# Stepwise mutation of a three-helix minibinder against a DUF3231 family protein

The target is a DUF3231 family protein from Priestia megaterium, shown here as a sequence that may be one domain of it.

Target sequence: MEAGNIYFNLKKSIAAKALVNGFKQVTKDKDIHSFMEECLRTASKNINIFSSLLQQENLQSPRLMDAEIINSDVAPFSDKLMVFHAGFLFHLATTYYVAAMITSMRIDVAGHCDASILRDLKTISSFGRIMIKKGWIEKLPRADDRKELSRYPANLSINKKHHAEGDVF

Starting binder, the first parent sequence: SFLSFLFSSEKGKKFLKELLKIHSNFEKTMLKLLKEMKKNPDPKQRKILEKKMEKAYEKYFQKVYEVSSQ

Backbone model:
């Protein structure tokens, strides 16, 4: 059970990293470029953690995405759509990390999922800030940091430090 | 962890199932729109598709917010 969830989440993270790397390469907007760099750091940390867990189990990790996929998948995206899609990717990742966390019988796997959720929530807060800065927020539900954290039935006391500077969206 | 405890409840599991359905429906919608965009449409059709994609993202984020606010 845990190995399958780890592999699935790893495949998702590898695909997300490849796509966001393509977005970074094509955008001319320096704010969007910086946001995509943060997305890459978050995805890379998550990939390293879950690849290490598979390696500990003597299991093969998924292959990295090739350059053709990057170029083909980013070509139709405007800067606005690139930011929207990156926001979606991290919301999806958070959801699947929650699913993996609650089905895991291993405390170390559940702990890594918990850490990845918190890491992704920081990046989701940055997504909210760029949405506000670009004036795209009027078409979405209020994107403040308390709304993002309240998506989970838990209050914010679990990790108060991570949201101090990123408490937008 | 506290998050694991909360999401292991029946209410937390229902919330997770609703989120997964929202993600799946959005992925189907976006895949269809991306396939149309990759057919290299003329500039007018490309603009129409871009607007449809923007609205699909906006609806997705709205649904996630609504479910998270319950």
């Amino acid at each position: 059970m845990e190995a399958g969830n780890i592999y699935f989440n790893l495949k998702k993270s590898i695909a997300a990293k490849a796509l966001v790397n393509g977005f970074k390469q094509v955008t001319k907007d320096k704010d969007i470029h910086s946001f995509m760099e943060e997305c890459l750091r978050t995805a890379s940390k998550n990939i390293n953690i879950f690849s290490s867990l598979l390696q500990q189990e003597n299991l093969q990790s998924p292959r990295l995405m090739d350059a053709e996929i990057i170029n083909s998948d980013v070509a139709p995206f405007s800067d606005k759509l690139m930011v929207f899609h990156a926001g979606f990717l991290f919301h999806l990742a958070t959801t699947y990390y929650v699913a993996a966390m609650i089905t895991s019988m291993r405390i170390d796997v559940a702990g890594h999922c918990d850490a990845s959720i918190l890491r992704d929530l920081k990046t989701i807060s940055s997504f909210g800030r760029i949405m506000i800065k670009k004036g795209w927020i009027e078409k979405l539900p209020r994107a403040d940091d308390r709304k993002e954290l309240s998506r989970y039935p838990a209050n914010l006391s679990i990790n108060k430090k991570h949201h101090a500077e990123g408490d937008v969206f | 962890s506290f998050l694991s405890f909360l999401f292991s409840s029946e209410k937390g599991k229902k919330f997770l199932k609703e989120l997964l359905k929202i993600h799946s429906n959005f992925e189907k919608t976006m895949l269809k729109l991306l396939k149309e965009m990759k057919k290299n449409p003329d500039p007018k059709q490309r603009k129409i598709l871009e607007k449809k994609m923007e609205k699909a993202y906006e609806k997705y984020f709205q649904k996630v917010y609504e479910v998270s606010s319950q």

The structures described here are computed models, and whether each change helped or hurt binding was likewise predicted by computation, never tested by experiment.

1. The first step combined Phe2→Ile + Leu6→Phe + Tyr57→His + Phe61→Tyr. On helix 1 of the binder, Phe2 had no steady contact and Leu6 packed on the target's Ala154. On helix 3, Tyr57 packed on target Leu81, Phe84, His85 and Phe88 and hydrogen-bonded to His85, while Phe61 sat among Phe84, Gly87, Phe88, His91, Phe127 and Leu140. The predicted effect was close to neutral, so the parent sequence stayed as it was. His57 kept the hydrogen bond to His85 but lost Leu81 and Phe88. Tyr61 kept most of its packing and added hydrogen bonds to the backbone of target Phe84 and Phe88, which may have offset the contacts lost.

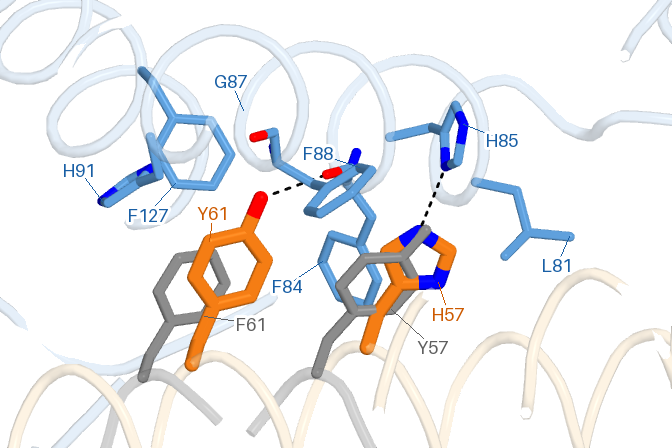
Close-up of Phe61→Tyr and Tyr57→His, with the old side chains in gray, the new ones in orange, and target residues including Phe84, His85, Phe88 and His91 in blue. Throughout, dashed lines are the polar contacts of just the one model drawn; the text goes by what most predictions agree on, which may be fewer bonds.

2. Next came Phe26→Asp + Arg46→Leu + Phe61→Val + Ser68→Asn. Phe26, on helix 2, packed on target Phe88; Phe61 filled the aromatic site described above; Arg46 only grazed Pro76, and Ser68 had no steady contact. The result was a large predicted loss, and the parent sequence was kept. The variant could not be placed reliably, so its contacts cannot be compared. An acidic group facing Phe88 and a much smaller side chain at position 61 are both plausible causes, but the step does not separate them.

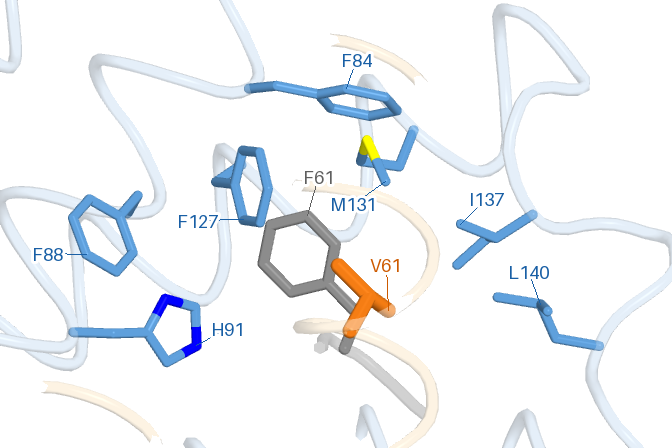
Close-up of Phe61→Val, with target residues Phe84, Phe88, His91, Phe127, Met131, Ile137 and Leu140.

3. This step joined Leu3→Met + Leu6→Val + Phe26→Val + Met37→Trp. Leu3 packed on target Met101 and Ile117, Leu6 on Ala154, Phe26 on Phe88, and Met37, near the end of helix 2, on Pro76. The variant ranked level with the parent sequence, which was not replaced. Met3 kept Met101 but lost Ile117, Val6 lost its contact, Val26 still packed on Phe88, and Trp37 covered Phe77 as well as Pro76. All four replacements are nonpolar, which probably explains why the greasy character of the interface survived a shift in the binder's pose.

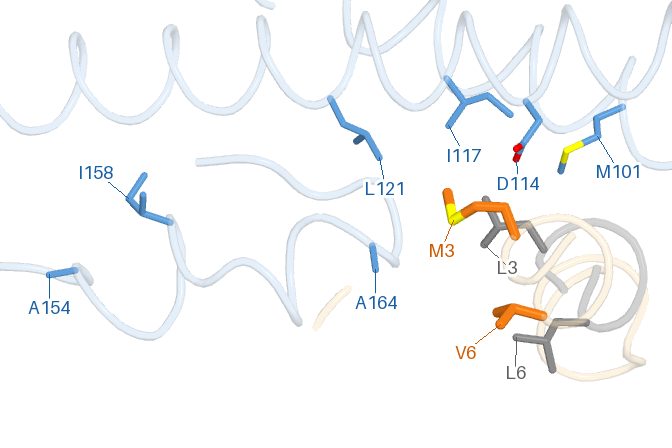
Close-up of Leu3→Met and Leu6→Val, with target residues including Met101, Asp114, Ile117 and Ala154.

4. Two mutations were made here, Phe2→Lys + Leu16→Ala. Phe2 had no steady contact, whereas Leu16, on helix 2, packed on the target's Thr95, Val98 and Ala99. The variant was predicted to bind more weakly, and the parent sequence carried on unchanged. Ala16 made only marginal contact with Thr95, Val98 and Ile102, and Lys2 just reached Asp114. Arg46 gained a hydrogen bond to the backbone of Ala75. The likeliest reason for the loss is the packing given up by the smaller side chain at position 16.

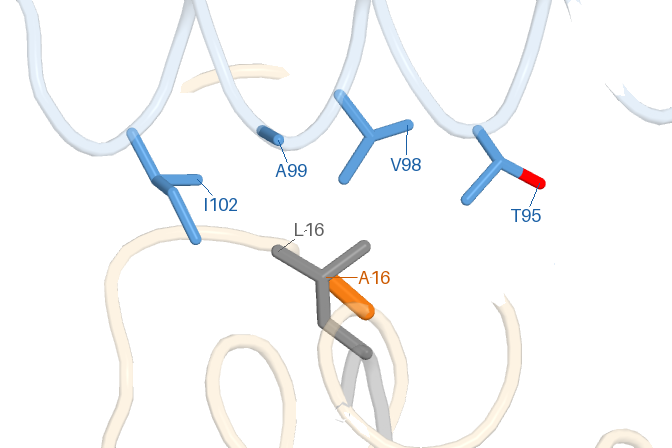
Close-up of Leu16→Ala, with target residues Thr95, Val98, Ala99 and Ile102.

5. The pair Phe7→Trp + Phe61→Met followed. Phe7, on helix 1, packed on target Val98, and Phe61 remained in its site between Phe84, Phe88, His91 and Phe127. Together they brought a large predicted loss, and neither was carried forward. With no dependable pose for the variant, its new contacts are unknown. Replacing the aromatic ring at position 61 with a flexible chain may have hurt, though the bulkier Trp7 could equally be responsible.

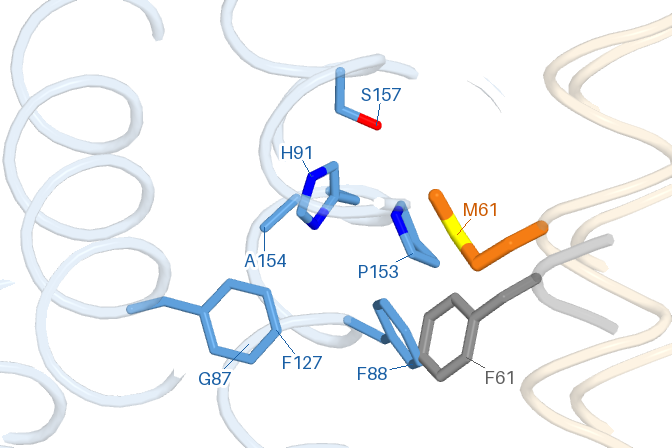
Close-up of Phe61→Met, with target residues including Gly87, Phe88, His91, Phe127 and Pro153.

6. Four positions changed in Phe2→Leu + Ser4→Ala + Met37→Arg + Glu54→Lys. Ser4 packed on target Met101 and Met37 on Pro76; Phe2 had no steady contact. Glu54, on helix 3, packed on Lys80 and Leu81 and formed a salt bridge with Lys80. The variant ranked far lower, leaving the parent sequence in place. Its pose was not reliable enough to read contacts from. Lys54 would put a positive charge near the target's own Lys80, a probable source of repulsion, although the other mutations may have contributed.

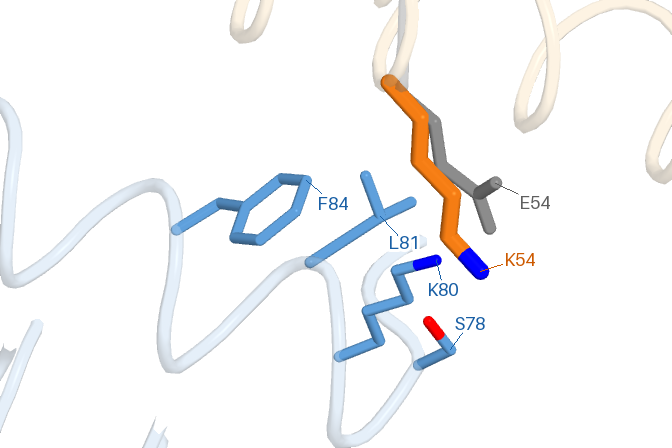
Close-up of Glu54→Lys, the variant laid onto the earlier design's pose, with target residues Ser78, Lys80, Leu81 and Phe84.

7. The next combination was Phe7→Asp + Leu20→Lys + Lys38→Arg + Tyr57→Asn. Phe7 packed on target Val98, Leu20 on Thr95 and Tyr96, and Lys38 formed a salt bridge with Asp73. Tyr57 held its packing and its hydrogen bond to His85. Again the predicted loss was large, and the parent sequence stood. No trustworthy placement emerged. Lys38→Arg preserves the charge, so the trouble more likely lies in the charged groups at two greasy positions, the loss of the ring at position 57, or both.

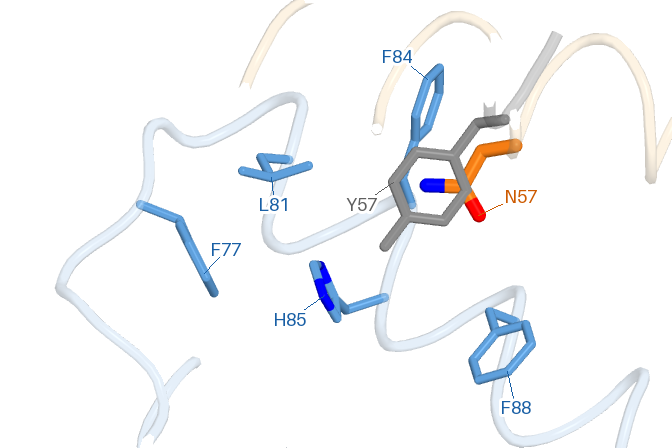
Close-up of Tyr57→Asn, with target residues Phe77, Leu81, Phe84, His85 and Phe88.

8. Only Leu3→Arg + Tyr57→Lys were altered in this step. Leu3 packed on target Met101 and Ile117, and Tyr57 on Leu81, Phe84, His85 and Phe88. The predicted effect was strongly negative, and both mutations were dropped. The model could not settle on a pose. Two positive charges replacing nonpolar and aromatic surface would suit these neighbors poorly, but the two contributions cannot be told apart.

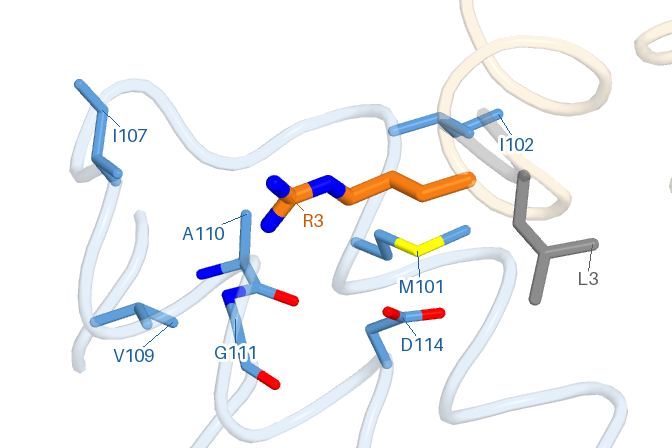
Close-up of Leu3→Arg, the variant laid onto the earlier design's pose, with target residues including Met101, Ile102 and Asp114.

9. Phe7→Gln + Leu16→Ser replaced two greasy residues with polar ones. Phe7 had packed on target Val98, and Leu16 on Thr95, Val98 and Ala99. The variant was predicted to bind much more weakly, so the parent sequence was retained. This time the pose could be read, and it had shifted: Gln7 packed on Met101, while Ser16 merely brushed Thr95, Val98 and Ile102. Leu6 gained Val98, but Leu3 lost Ile117, Ser4 lost Met101 and Glu27 lost Phe88. Polar, smaller side chains probably sealed this nonpolar patch less well.

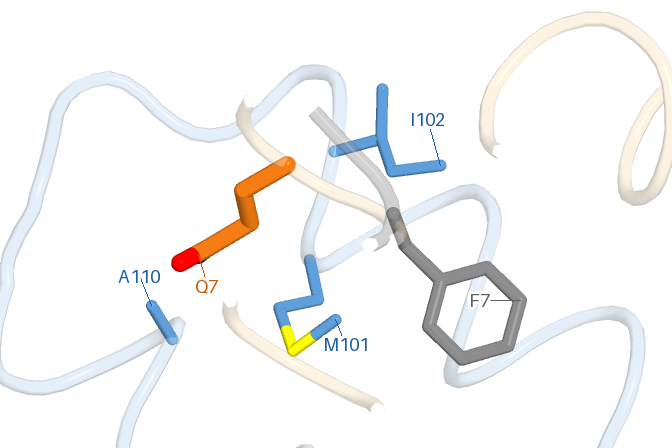
Close-up of Phe7→Gln, the old binder laid onto the new pose, with target residues Met101, Ile102 and Ala110.

10. Here the mutations were His23→Asn + Gln62→Arg. His23, on helix 2, packed on target His91, Leu92 and Thr95 and hydrogen-bonded to Thr95; Gln62, on helix 3, had no steady contact. This variant ranked higher, a clear predicted gain, and became the new parent sequence with both mutations. Asn23 kept the hydrogen bond to Thr95 and the packing on Leu92, and Arg62 still touched nothing steadily. The pose shifted, giving Arg46 a hydrogen bond to the backbone of Ala75 but costing Leu16 and Leu19 their packing on Thr95. These mixed changes do not really explain the gain.

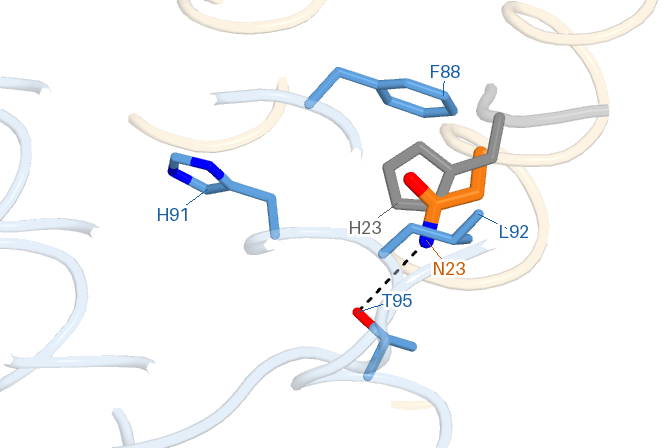
Close-up of His23→Asn, with target residues Phe88, His91, Leu92 and Thr95.

11. On that new parent sequence, the step introduced Ser4→Tyr + Leu6→Tyr + Phe26→Gln + Met53→Leu. Ser4 made slight contact with target Met101 and Ile102, Leu6 with Asn159; Phe26 packed on Phe88, and Met53, on helix 3, on Leu81. The predicted effect was positive, and all four mutations joined the parent sequence. Tyr4 now packed firmly on Met101 and Ile102. Tyr6 packed on Pro153 and hydrogen-bonded to the backbone of Arg151. Gln26 held on to Phe88, and Leu53 reached Phe77 as well as Leu81. Phe15 also gained Arg151 and Tyr152. The larger aromatic side chains on helix 1 probably helped, though the step does not isolate them.

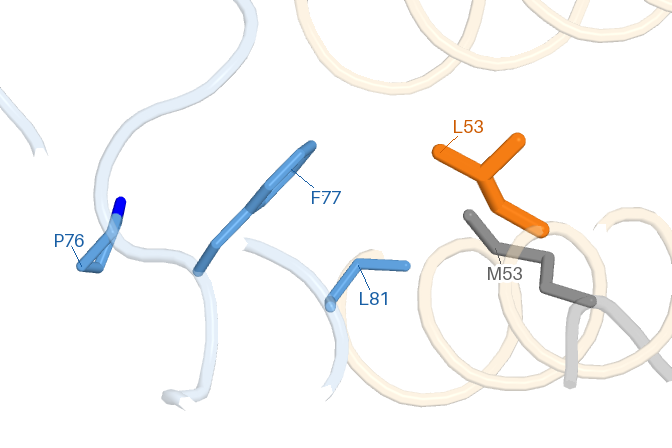
Close-up of Met53→Leu, with target residues Pro76, Phe77 and Leu81.

12. Tyr6→Asp + Leu16→Phe + Asn23→Phe + Ser69→Asn were then tried together. Tyr6 and Asn23 made the contacts just described, Leu16 packed on target Thr95, Val98 and Ala99, and Ser69 grazed Leu149 and Ser150. A large predicted loss followed, and the parent sequence was left alone. Asp6 had no steady contact. Phe16 touched the same residues as Leu16, and Phe23 packed on His91, Leu92 and Thr95 but lost the hydrogen bond to Thr95. Tyr4 also came away from Met101 and Ile102. Losing the aromatic, hydrogen-bonding side chain at position 6 is one likely factor among several.

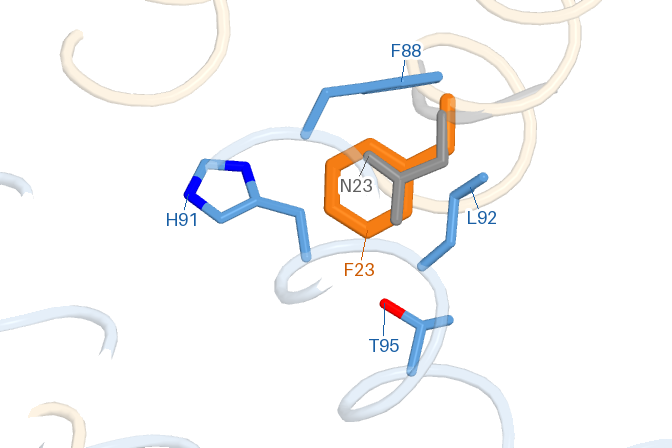
Close-up of Asn23→Phe, with target residues Phe88, His91, Leu92 and Thr95.

13. This combination was Phe7→Met + Arg46→Met + Glu54→Gln + Tyr60→Phe. Phe7 packed on target Val98 and Tyr152, Arg46 hydrogen-bonded to the backbone of Ala75, Glu54 paired with Lys80, and Tyr60 packed on Phe88 and His91. The variant ranked lower, and nothing was carried forward. Met7 exchanged Tyr152 for Met101, Met46 lost its contact, and Phe60 kept both of its neighbors. Gln54 still packed on Lys80 and Phe84 but, being uncharged, could not form the salt bridge, which may account for part of the loss.

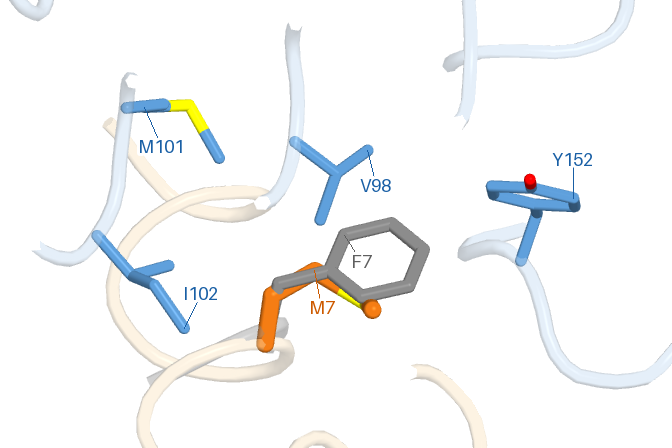
Close-up of Phe7→Met, with target residues Val98, Met101, Ile102 and Tyr152.

14. Phe2→Ser + Glu27→Ile + Arg46→Tyr + Glu50→Ile came next. In the parent sequence Phe2 packed on target Pro153, Glu27 formed a salt bridge with Lys12 and a hydrogen bond to Tyr96, Arg46 bonded to the backbone of Ala75, and Glu50 packed on Leu81. There was no meaningful predicted change, and the parent sequence was kept. Ser2 hydrogen-bonded to Asn155, Ile27 packed on Phe88 and Leu92, Tyr46 packed on Pro76 and bonded to its backbone, and Ile50 added Phe77. Glu54 lost its salt bridge with Lys80. New nonpolar packing seems to have balanced the lost charge pairs.

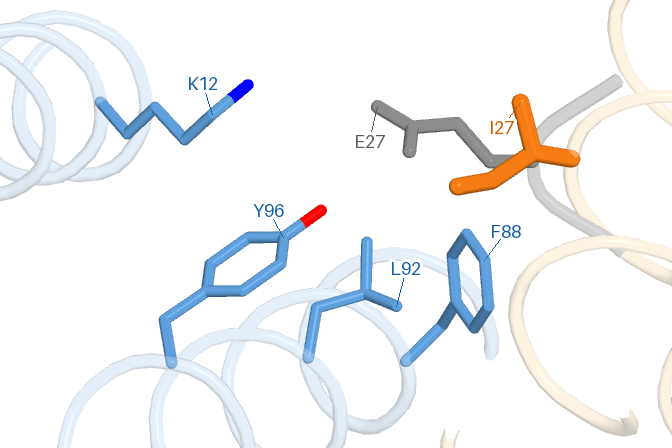
Close-up of Glu27→Ile, with target residues Lys12, Phe88, Leu92 and Tyr96.

15. The mutations in this step were Leu16→Glu + Leu20→Tyr + Tyr65→Asn + Ser68→Gln. Leu16 packed on target Thr95, Val98 and Ala99, Leu20 barely met Thr95 and Tyr96, and Tyr65 packed on Leu140. Ser68, near the end of helix 3, packed on Tyr152 and shared a backbone-to-backbone hydrogen bond with Arg151. The variant was predicted to bind more weakly and was set aside. Glu16 retained only Val98, Tyr20 packed on Thr95, and Asn65 and Gln68 had no steady contact. A charge at position 16 fits poorly against nonpolar neighbors, a likely part of the loss.

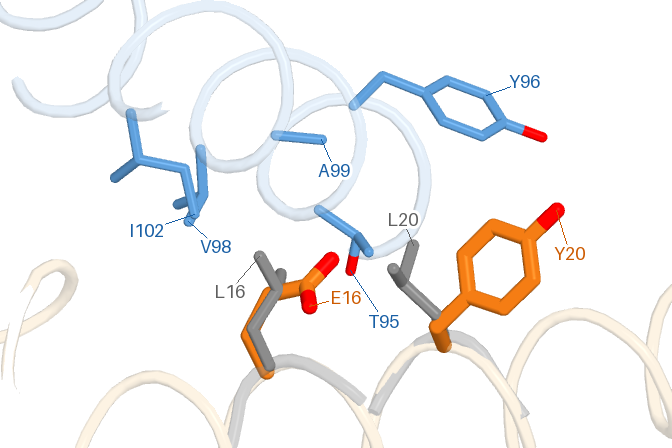
Close-up of Leu16→Glu and Leu20→Tyr, with target residues Thr95, Tyr96, Val98, Ala99 and Ile102.

16. Tyr6→Phe + Glu18→Ser + Met30→Ala + Ser68→Leu affected four contacting residues. Tyr6 packed on target Pro153 and bonded to the backbone of Arg151, Glu18 formed a salt bridge with Arg151, Met30 packed on His85 and Phe88, and Ser68 met Arg151 and Tyr152. The outcome was a predicted loss, and the parent sequence did not change. None of the four new residues held a steady contact, and Phe15 and Gln70 also lost Arg151. Phe6 lacks the hydroxyl of tyrosine and Ser18 the charge of glutamate, so weaker polar contact with Arg151 is a reasonable explanation.

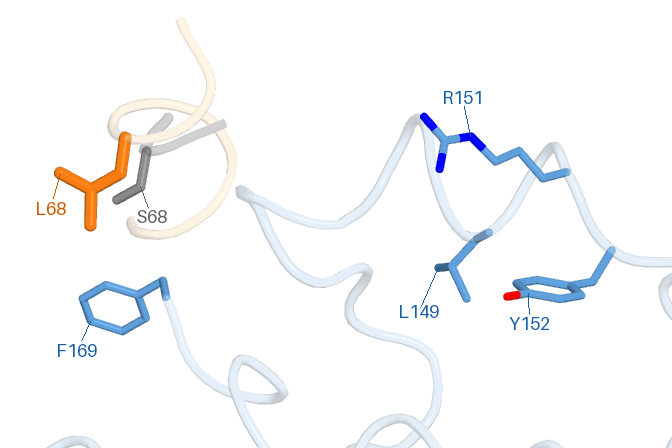
Close-up of Ser68→Leu, with target residues Leu149, Arg151, Tyr152 and Phe169.

17. A smaller change was Leu20→Thr + Ser68→Met. Leu20 only skimmed target Thr95 and Tyr96, while Ser68 packed on Tyr152 and paired backbone to backbone with Arg151. Predicted binding was essentially unchanged, and the parent sequence remained. Thr20 still skimmed Thr95, and Met68 preserved both the packing and the backbone hydrogen bond. With so little contact altered, a flat result is unsurprising.

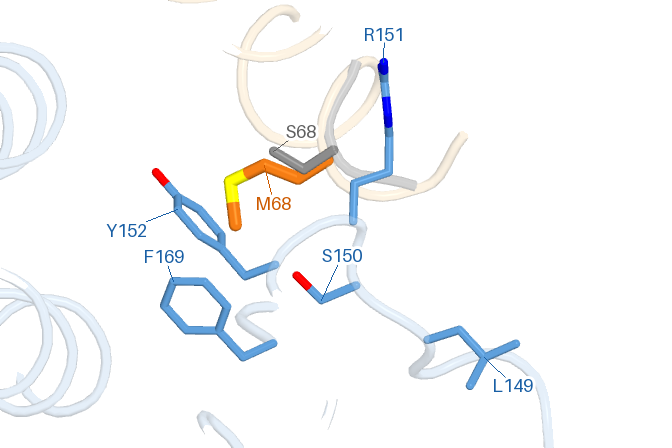
Close-up of Ser68→Met, with target residues Leu149, Ser150, Arg151, Tyr152 and Phe169.

18. The mutations Phe7→Trp + Ser8→Arg + Leu19→Phe + Ser68→Arg were made together. Phe7 packed on target Val98 and Tyr152, Ser8 grazed Ile102, Leu19 packed on Thr95, and Ser68 made its usual contacts with Arg151 and Tyr152. The variant ranked lower, so the parent sequence was not updated. Trp7 swapped Tyr152 for Met101, Arg8 packed on Ile102 and bonded to its backbone, and Phe19 added Tyr152. Arg68 kept Tyr152 but lost the backbone hydrogen bond, and Glu18 lost its salt bridge with Arg151. Added positive charge near Arg151 may have contributed.

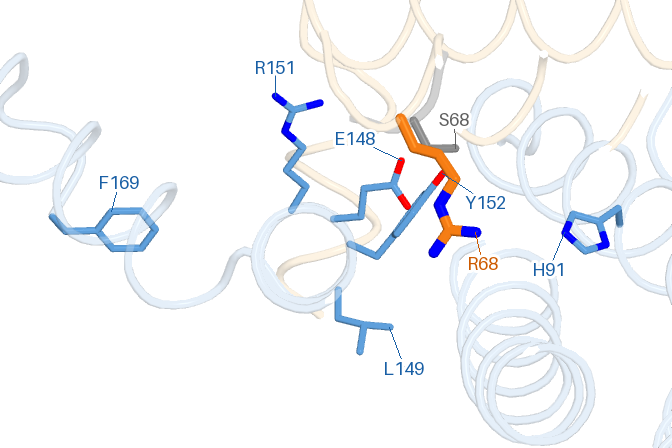
Close-up of Ser68→Arg, with target residues including His91, Glu148, Arg151 and Tyr152.

The best-ranked design was the parent sequence established in step 11. It carries Ser4→Tyr, Leu6→Tyr, His23→Asn, Phe26→Gln, Met53→Leu and Gln62→Arg, and is predicted to bind more tightly than the starting binder.

Final binder: SFLYFYFSSEKGKKFLKELLKINSNQEKTMLKLLKEMKKNPDPKQRKILEKKLEKAYEKYFRKVYEVSSQ

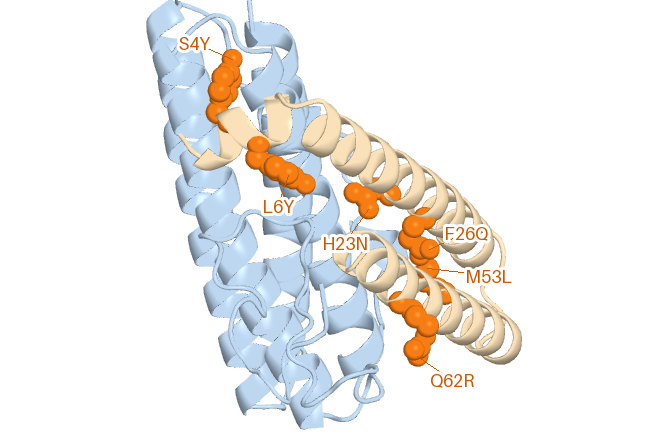
The whole final complex, with the target in pale blue, the binder in pale orange, and the side chains that differ from the start as orange spheres.

## What this target wants from a binder

The predictions favor a mostly nonpolar, aromatic binder face with a few well-placed polar groups. On helix 3, position 61 is best served by an aromatic ring against target Phe84, Phe88, His91 and Phe127: Tyr was tolerated, while Val and Met appeared only in steps with large losses. Position 57 favors Tyr, with His tolerated; Asn and Lys both came with large losses.

On helices 1 and 2, Phe7 and Leu16 suit the patch around Val98. Every replacement tried at either position accompanied a loss, though always alongside other mutations. Position 3 should stay nonpolar. Tyr4 and Tyr6 arrived together in a predicted gain, and later steps that removed Tyr6 ranked lower. Asn23 is favored for its hydrogen bond to Thr95, but its own contribution was never isolated. Position 26 is more forgiving, accepting Val or Gln; Asp there came with a large loss.

Around the edge, acidic residues at 18 and 54 suit target Arg151 and Lys80. The Lys80 salt bridge is probably helpful rather than essential, since one variant lost it without a predicted penalty. Glu27 also looks replaceable by a nonpolar residue. At position 68, Ser or Met preserves the backbone hydrogen bond to Arg151. What the predictions advise against is charge placed on the greasy patches, loss of bulk at positions 16 and 61, and positive charge facing Lys80 or Arg151.